# Fitting a minibinder to N-(5'-phosphoribosyl)anthranilate isomerase

This site on N-(5'-phosphoribosyl)anthranilate isomerase poses a problem of mixed chemistry. Alanines and glycines form a shallow surface with exposed backbone, bordered by acidic and basic side chains. A binder must cover that surface while satisfying polar groups that would otherwise bond to water. All structures and binding effects described here were inferred by computation, not observed.

Target sequence: MLVKICGLGTAADVEVVAEAGADAMGVVLSGTSPRAVPVELARELVAAAAGALTTVLVVHDLPIDVAVDRAREIGVDVLQLHGYSEADARHAARELPRTWRAASVASGDAVGPHPAVGHLTVGAWGEEVLLLDSHVPGSGEPWDLALLGEPPRGRWLLAGGLSPDNVAAAVAAVRPWGVDVSSGVESTRGVKDHGRIREFVAAALGRSGEQGESGEQGKSGERR

Starting minibinder, 91 residues: SEEEIKYLLALKAKLEKEFGGSPEEIARYSELLDEYNALRKKDPKEFADKSHFVEYIGEAMGLEPEEAMRKDRIVRQIFFVDSKLAQLLAQ

Co-folded model of the target and the binder:
Amino acid sequence: MLVKICGLGTAADVEVVAEAGADAMGVVLSGTSPRAVPVELARELVAAAAGALTTVLVVHDLPIDVAVDRAREIGVDVLQLHGYSEADARHAARELPRTWRAASVASGDAVGPHPAVGHLTVGAWGEEVLLLDSHVPGSGEPWDLALLGEPPRGRWLLAGGLSPDNVAAAVAAVRPWGVDVSSGVESTRGVKDHGRIREFVAAALGRSGEQGESGEQGKSGERR
Amino acid sequence: SEEEIKYLLALKAKLEKEFGGSPEEIARYSELLDEYNALRKKDPKEFADKSHFVEYIGEAMGLEPEEAMRKDRIVRQIFFVDSKLAQLLAQ
Repeated sequence: MLVKICGLGTAADVEVVAEAGADAMGVVLSGTSPRAVPVELARELVAAAAGALTTVLVVHDLPIDVAVDRAREIGVDVLQLHGYSEADARHAARELPRTWRAASVASGDAVGPHPAVGHLTVGAWGEEVLLLDSHVPGSGEPWDLALLGEPPRGRWLLAGGLSPDNVAAAVAAVRPWGVDVSSGVESTRGVKDHGRIREFVAAALGRSGEQGESGEQGKSGERR
Repeated sequence: SEEEIKYLLALKAKLEKEFGGSPEEIARYSELLDEYNALRKKDPKEFADKSHFVEYIGEAMGLEPEEAMRKDRIVRQIFFVDSKLAQLLAQ
């Protein structure tokens, strides 16, 4: 299972994410996000990964050609698209070897291996990976399992409202290809908490020995 | 710092134990990475995705997909820790 930590802002964040055993890091390039970083800092963060992490550039308000140019300039592995049209998403997929696409699961949407709305199928717009953000206001859960129904087939990430406290239960319930976290590992908005990053990665990978996990549900409780 | 070096040495020892294999198995992983990179050089479009490498390793080592991913992750952590240790010890 893939573990992605998104919205990194410092080289120390990148180091902790790599040391903790995450698989991917996200860097936000946007005009409006509290987690957005300048292009030069994005380059420094990618370099700090030193090949240990899949590097993902996250965009949502840049013209698609600008986003593609920035991905090439920074040298990320992946361009992740939020809120782009089908035409823009397909354009990016033709220009870059790897694109990921975010989609929101709204209340009342059907989700499954072949959902009624084709945009919720992995690869529907040329992307390698589909990130599903299941916001359900007032539910008390970061996402509603009933909205997911039968999970999508292929490489999809569960995102939205995940934290060290809930990720193990979420993984057990829906068995995603991977998980994505941003605010759930922050001490304040836009500032990563390194202890919470380590806890999230451990919980997502089934390394939380303090929860009394069986050998069938995760790795041994031994952590060194 | 000395505390950071001590931490990274302890982390490396823990990771080597979690890998659960011999030094020979870690060396075999490096050989498979070299083989995969040679394939990528010949056909970059076919072998661009990291998930293809994990599948390649799993097939070559006779591992289930989850176990192959686990071993790949641990080796990447070890390589990153070694890079940091080399940097700190050169100061």

Helix 4 of the binder supplied most of the initial contacts, through M69, R73, R76, Q77, F80 and K84, while its D49 and S51 reached target arginines. Each round altered the template, meaning the best design so far, and was judged against it. Residues belong to the binder unless labelled as the target's.

## Round 1: H52M

H52M was predicted to be neutral. The histidine in helix 3 only grazed target R155, and methionine found no lasting partner, so little seemed to be at stake. The template was unchanged.

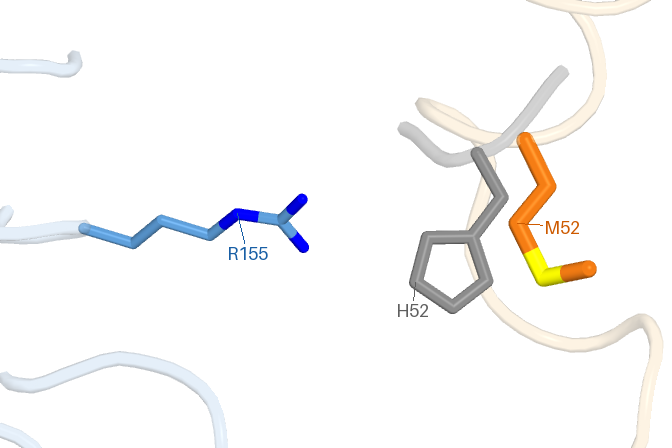
H52M near target R155, with the old side chain in gray, the new one in orange and target residues in blue. Here and below, any dashes link polar atoms that lie close in one sampled model; the text follows the consensus of the predictions, so the two can differ.

## Round 2: S51V/F80N

S51V/F80N was predicted to be strongly deleterious. In helix 3, S51 had hydrogen-bonded to target R155, while F80 had rested against target E15, A18, E19 and A52. The variant could not be placed reliably. Valine lacks the hydroxyl and asparagine the broad nonpolar face, so either loss could have been responsible.

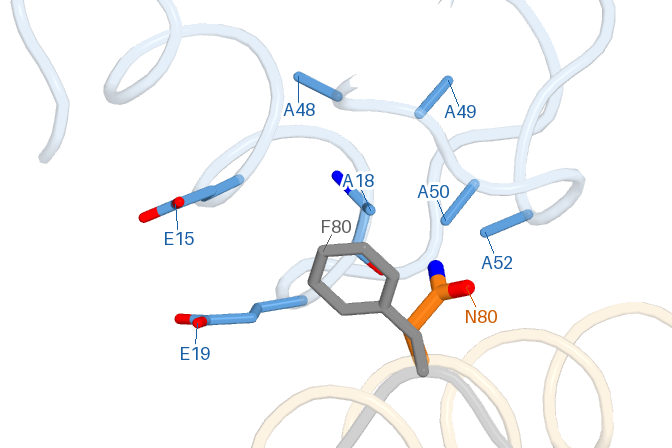
F80N, overlaid on the earlier pose, among target E15, A18, E19 and A52.

## Round 3: L11W/R70Y

Modelled binding fell sharply with L11W/R70Y. L11 in helix 1 had just brushed target E19, and R70 in helix 4 had no stable contact. No dependable binding mode emerged with the two aromatics, a result those sparse contacts did not explain.

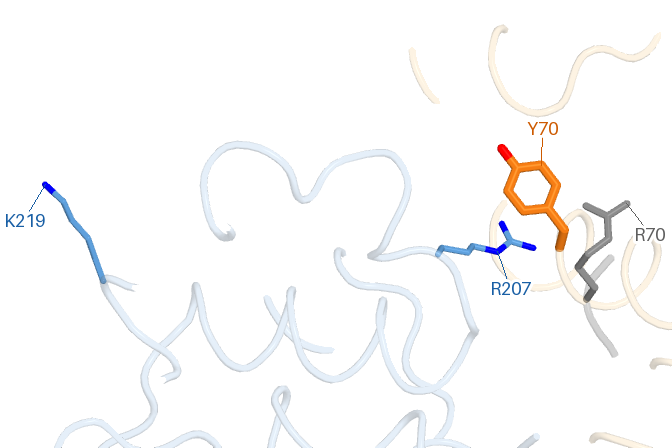
R70Y with target R207 and K219.

## Round 4: R73K/K84Y

R73K/K84Y was predicted to diminish binding greatly. R73 had formed a salt bridge with target D23, hydrogen-bonded to the backbone of target M1 and G21, and leaned on target G21 and L205. K84 had paired with target E15. The variant's placement was uncertain, plausibly because lysine cannot reproduce arginine's array of hydrogen bonds, or because tyrosine carries no charge.

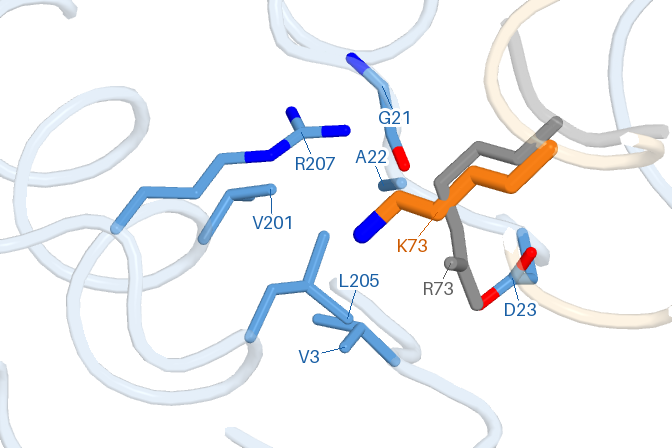
R73K, overlaid on the earlier pose, near target G21, D23 and L205.

## Round 5: K50A/R76I

The prediction for K50A/R76I was strongly deleterious, with no reliable docking. K50 in helix 3 had only skimmed target D23 and T54, whereas R76 had paired with target D23 and bonded to the backbone of target A52. Isoleucine can do neither, making it the likelier cause, though it was not tested alone.

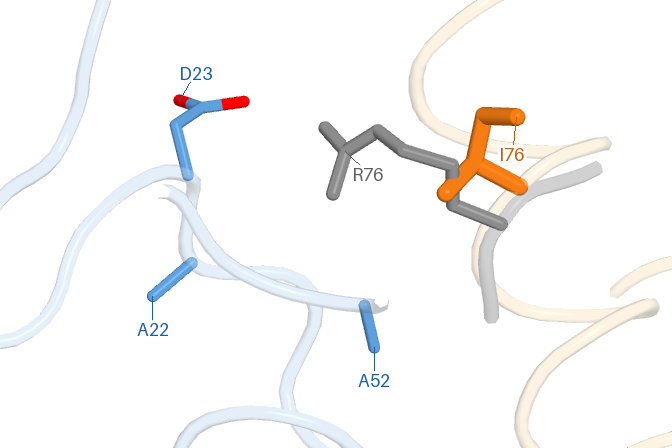
R76I, overlaid on the earlier pose, beside target A22, D23 and A52.

## Round 6: L11E

L11E was predicted to diminish binding severely. Leucine had lain at the edge of target E19, and with glutamate the complex had no trustworthy arrangement. Repulsion between the two acids may have contributed.

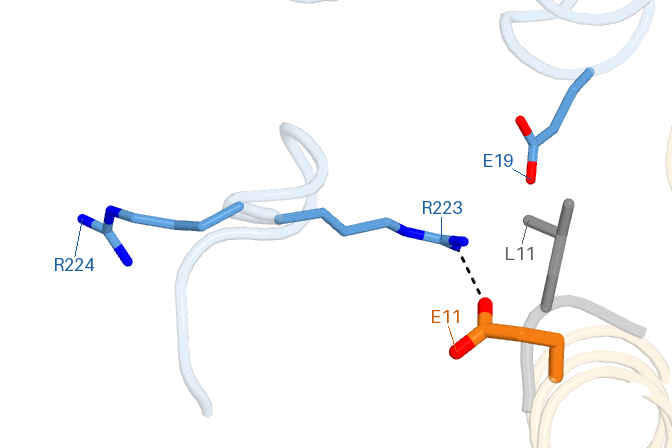
L11E with target E19, R223 and R224.

## Round 7: E18R/D49K

E18R/D49K was predicted to be deleterious. The loop residue D49 had formed salt bridges with target R98 and R155, despite nearby target E128, and E18 in helix 1 had grazed target R207. Both reversals put positive charge where arginines had been neighbours, which may explain why no convincing complex was found.

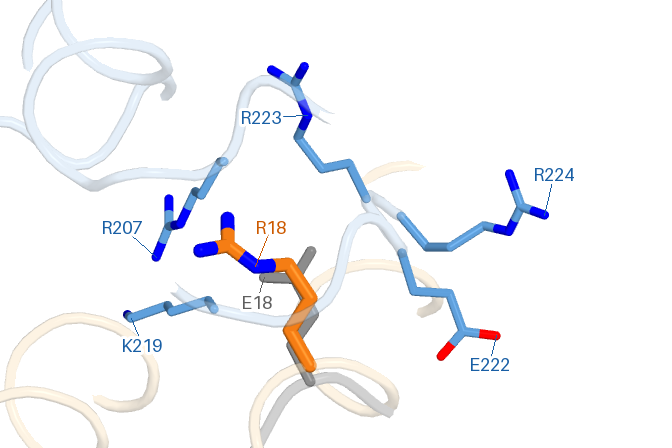
E18R, overlaid on the earlier pose, with target R207, K219 and E222.

## Round 8: F80Y

A large predicted loss of binding followed F80Y. Phenylalanine had covered target A18 and A52 alongside target E15 and E19, but the tyrosine variant could not be positioned with confidence. A hydroxyl is costly to bury without a partner, and this patch may offer none.

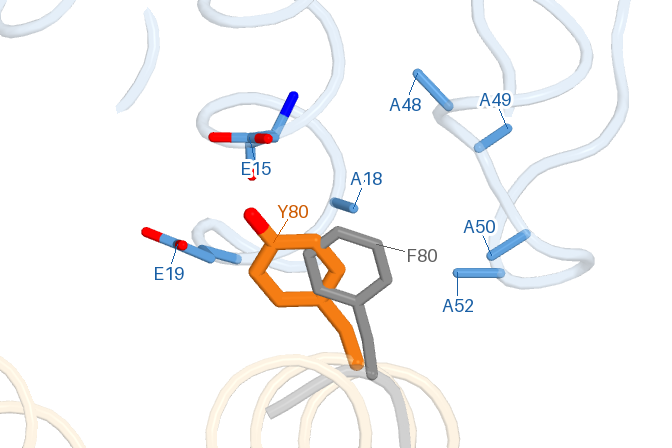
F80Y, overlaid on the earlier pose, among target E15, A18, E19 and A52.

## Round 9: Y7R

Y7R was predicted to be beneficial. The helix 1 tyrosine had made only glancing contact with target E19 and R198, whereas arginine formed a salt bridge with target E19, the probable source of the gain. Elsewhere, K45 bonded to the backbone of target A93 and F80 reached target A49, while D49 lost its bridge to target R98. This design became the template.

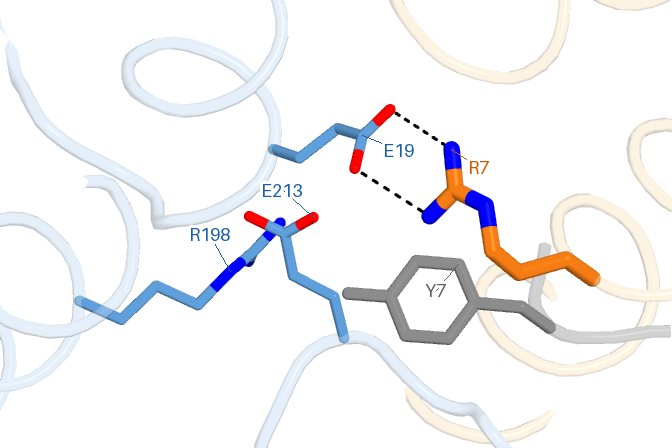
Y7R with target E19, R198 and E213.

## Round 10: R70Q/F80Y

R70Q/F80Y was predicted to diminish binding. Position 70 had no lasting partner before or after. Tyrosine kept most of phenylalanine's contacts but lost target A49 and A50, and K84 lost a salt bridge with target E19. Together with round 8, this pointed to the tyrosine as the likely liability.

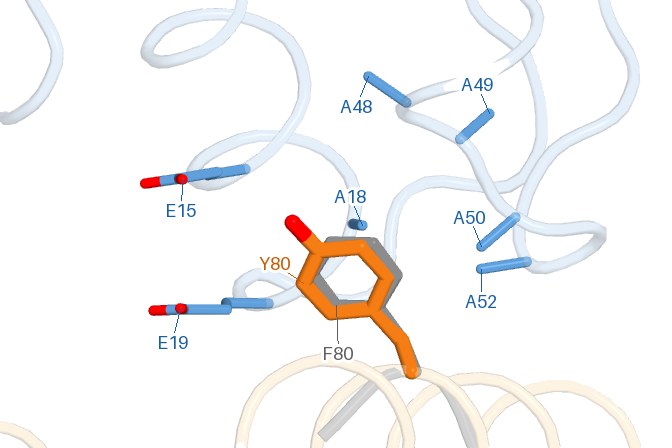
F80Y beside target A18, A49, A50 and A52.

## Round 11: R70E/D72F

R70E/D72F was predicted to boost binding. The previously unengaged position 70 now formed a salt bridge with target R207, something glutamine had not provided. Position 72, also in helix 4, made no stable contact as either residue. The binder shifted, giving up the K45 bond to target A93 and the M69 contact with target M1. The new charge pair was an appealing explanation, but its effect was not isolated. Both substitutions entered the template.

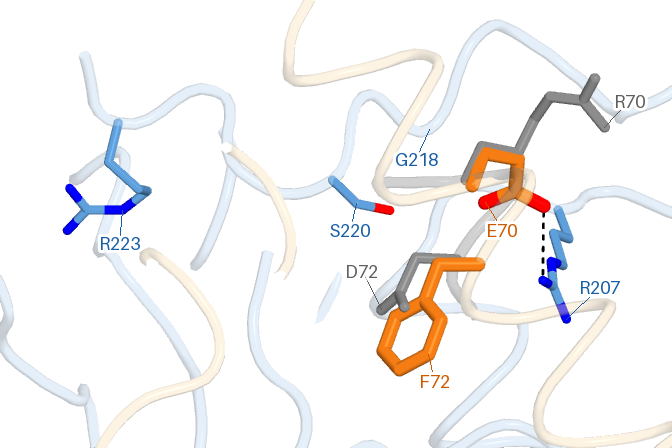
R70E/D72F with target R207, G218, S220 and R223.

## Round 12: F47Y/H52M

F47Y/H52M was predicted to be beneficial. Neither loop position 47 nor position 52 held a contact with the target before or after, and P44 lost its packing against target P97, so the contacts left the gain unexplained. H52M had been predicted to be neutral alone, but on an earlier template, so F47Y could not take sole credit. Both were carried forward.

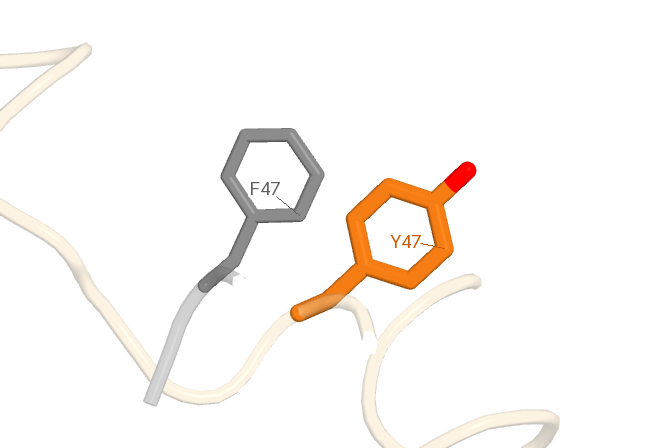
F47Y, with no target residue close enough to be drawn.

## Round 13: P44S/A48F

The loop substitutions P44S/A48F were predicted to be deleterious. Serine lay against target P97 and R98, where proline had only grazed the former. However, A48 had nestled against target R98 with a backbone hydrogen bond, and phenylalanine scarcely reached that residue as the binder moved. The ring may have prevented a close approach, or losing proline may have loosened the loop.

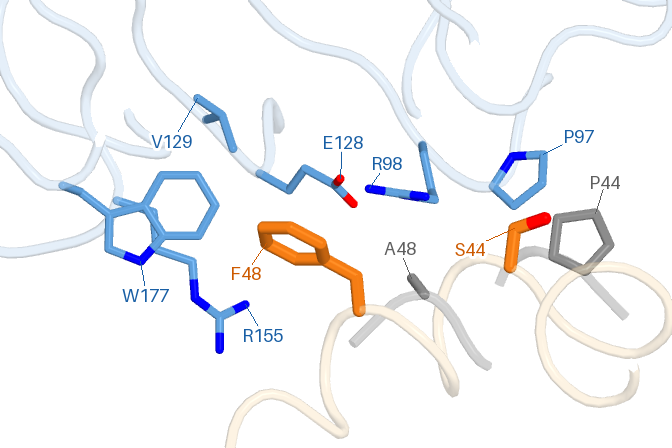
P44S/A48F near target P97 and R98, with the old binder overlaid on the new pose.

## Round 14: F80V/S83Y

Binding was predicted to drop steeply with F80V/S83Y. Valine reached only target A18 and E19, abandoning target E15, A49, A50 and A52. Nearby in helix 4, tyrosine lost serine's faint contact with target A50. N37 also left target G51, and K84 stopped packing against target E15. New contacts from S51, R76 and Q77 apparently could not make up for the reduced coverage.

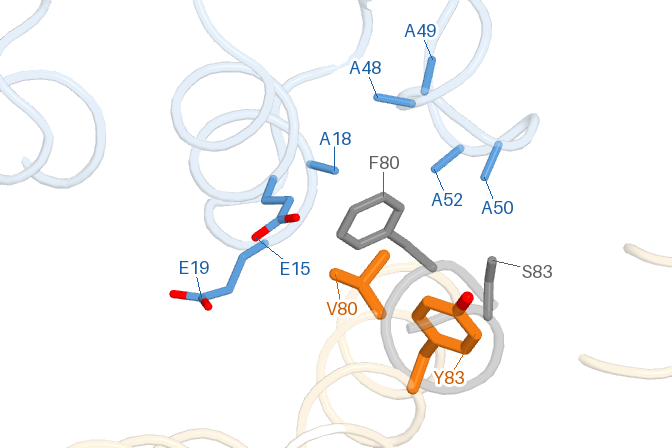
F80V/S83Y with target E15, A18, E19, A49, A50 and A52.

## Round 15: E4K

E4K was predicted to be strongly deleterious. In helix 1, E4 had sat near the like charges of target E15 and E19, and lysine did form a salt bridge with target E15. But the binder shifted: although R76 gained contact with target A52, N37 lost target G51 and R40 lost its bridge to target D77. The local gain seemed to come at the expense of helix 2.

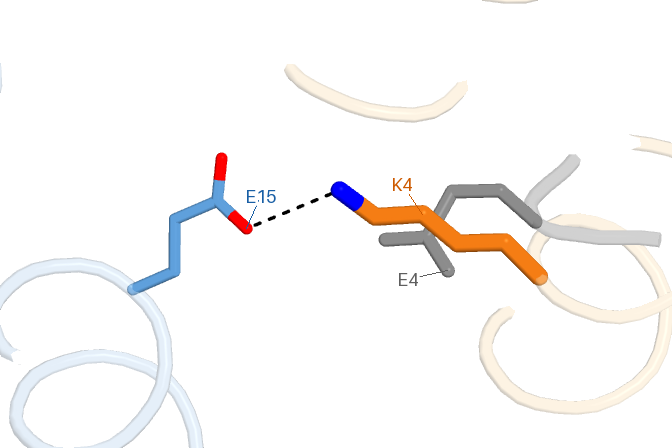
E4K beside target E15.

## Round 16: E4K/L11F

E4K/L11F was predicted to diminish binding substantially. Lysine again paired with target E15, and phenylalanine lay against target E19 as leucine had. These contacts did not explain the loss, but L11F evidently failed to rescue E4K.

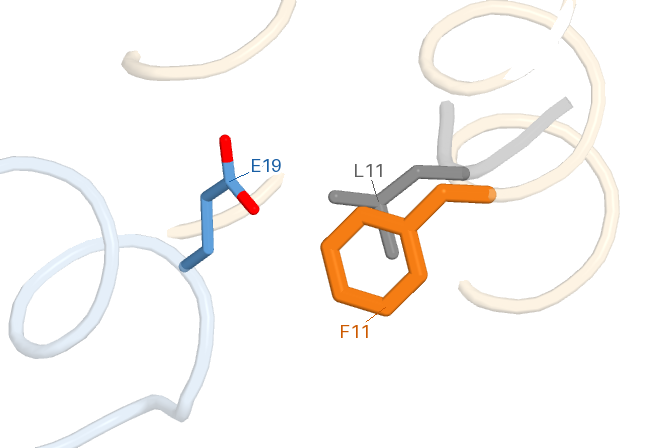
L11F beside target E19.

## The final design

The best design came from round 12 and carried Y7R/F47Y/H52M/R70E/D72F. It was predicted to bind far better than the starting minibinder, with a confidently modelled interface.

Final sequence: SEEEIKRLLALKAKLEKEFGGSPEEIARYSELLDEYNALRKKDPKEYADKSMFVEYIGEAMGLEPEEAMEKFRIVRQIFFVDSKLAQLLAQ

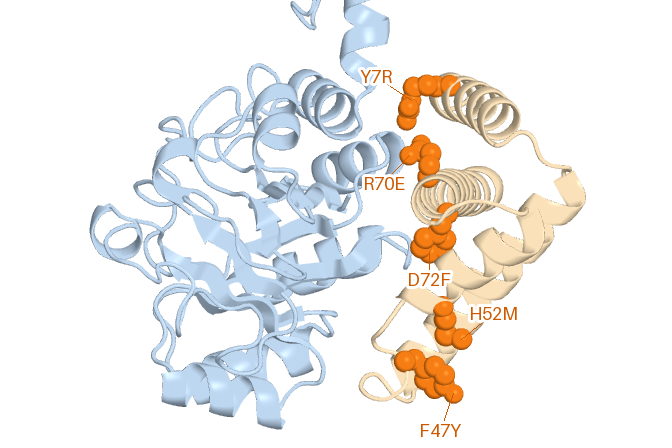
The final complex, with the target in pale blue, the binder in pale orange and the substituted side chains as orange spheres.

## What this target wants

The predictions favor an interface built on helix 4. Phenylalanine at position 80 covers the target's alanine patch, and every variant with a smaller or more polar residue there fared worse. R73 and R76 pair with target D23 and satisfy exposed backbone, while Q77 bonds to the backbone of target E19.

Around this core, the models favor complementary charges: R7 for target E19, K84 for target E15, R40 for target D77 and E70 for target R207. They also retain N37 against target G51, K50 bonded to target T54, a small residue at 48 beside target R98, and leucine at 11. Y47, M52 and F72 arrived in improved designs without any clear contact role.

The predictions argue against an acid at 11, added bulk at 11 or 48 in the combinations tried, and lysine at 4, where a new salt bridge accompanied a poorer design overall.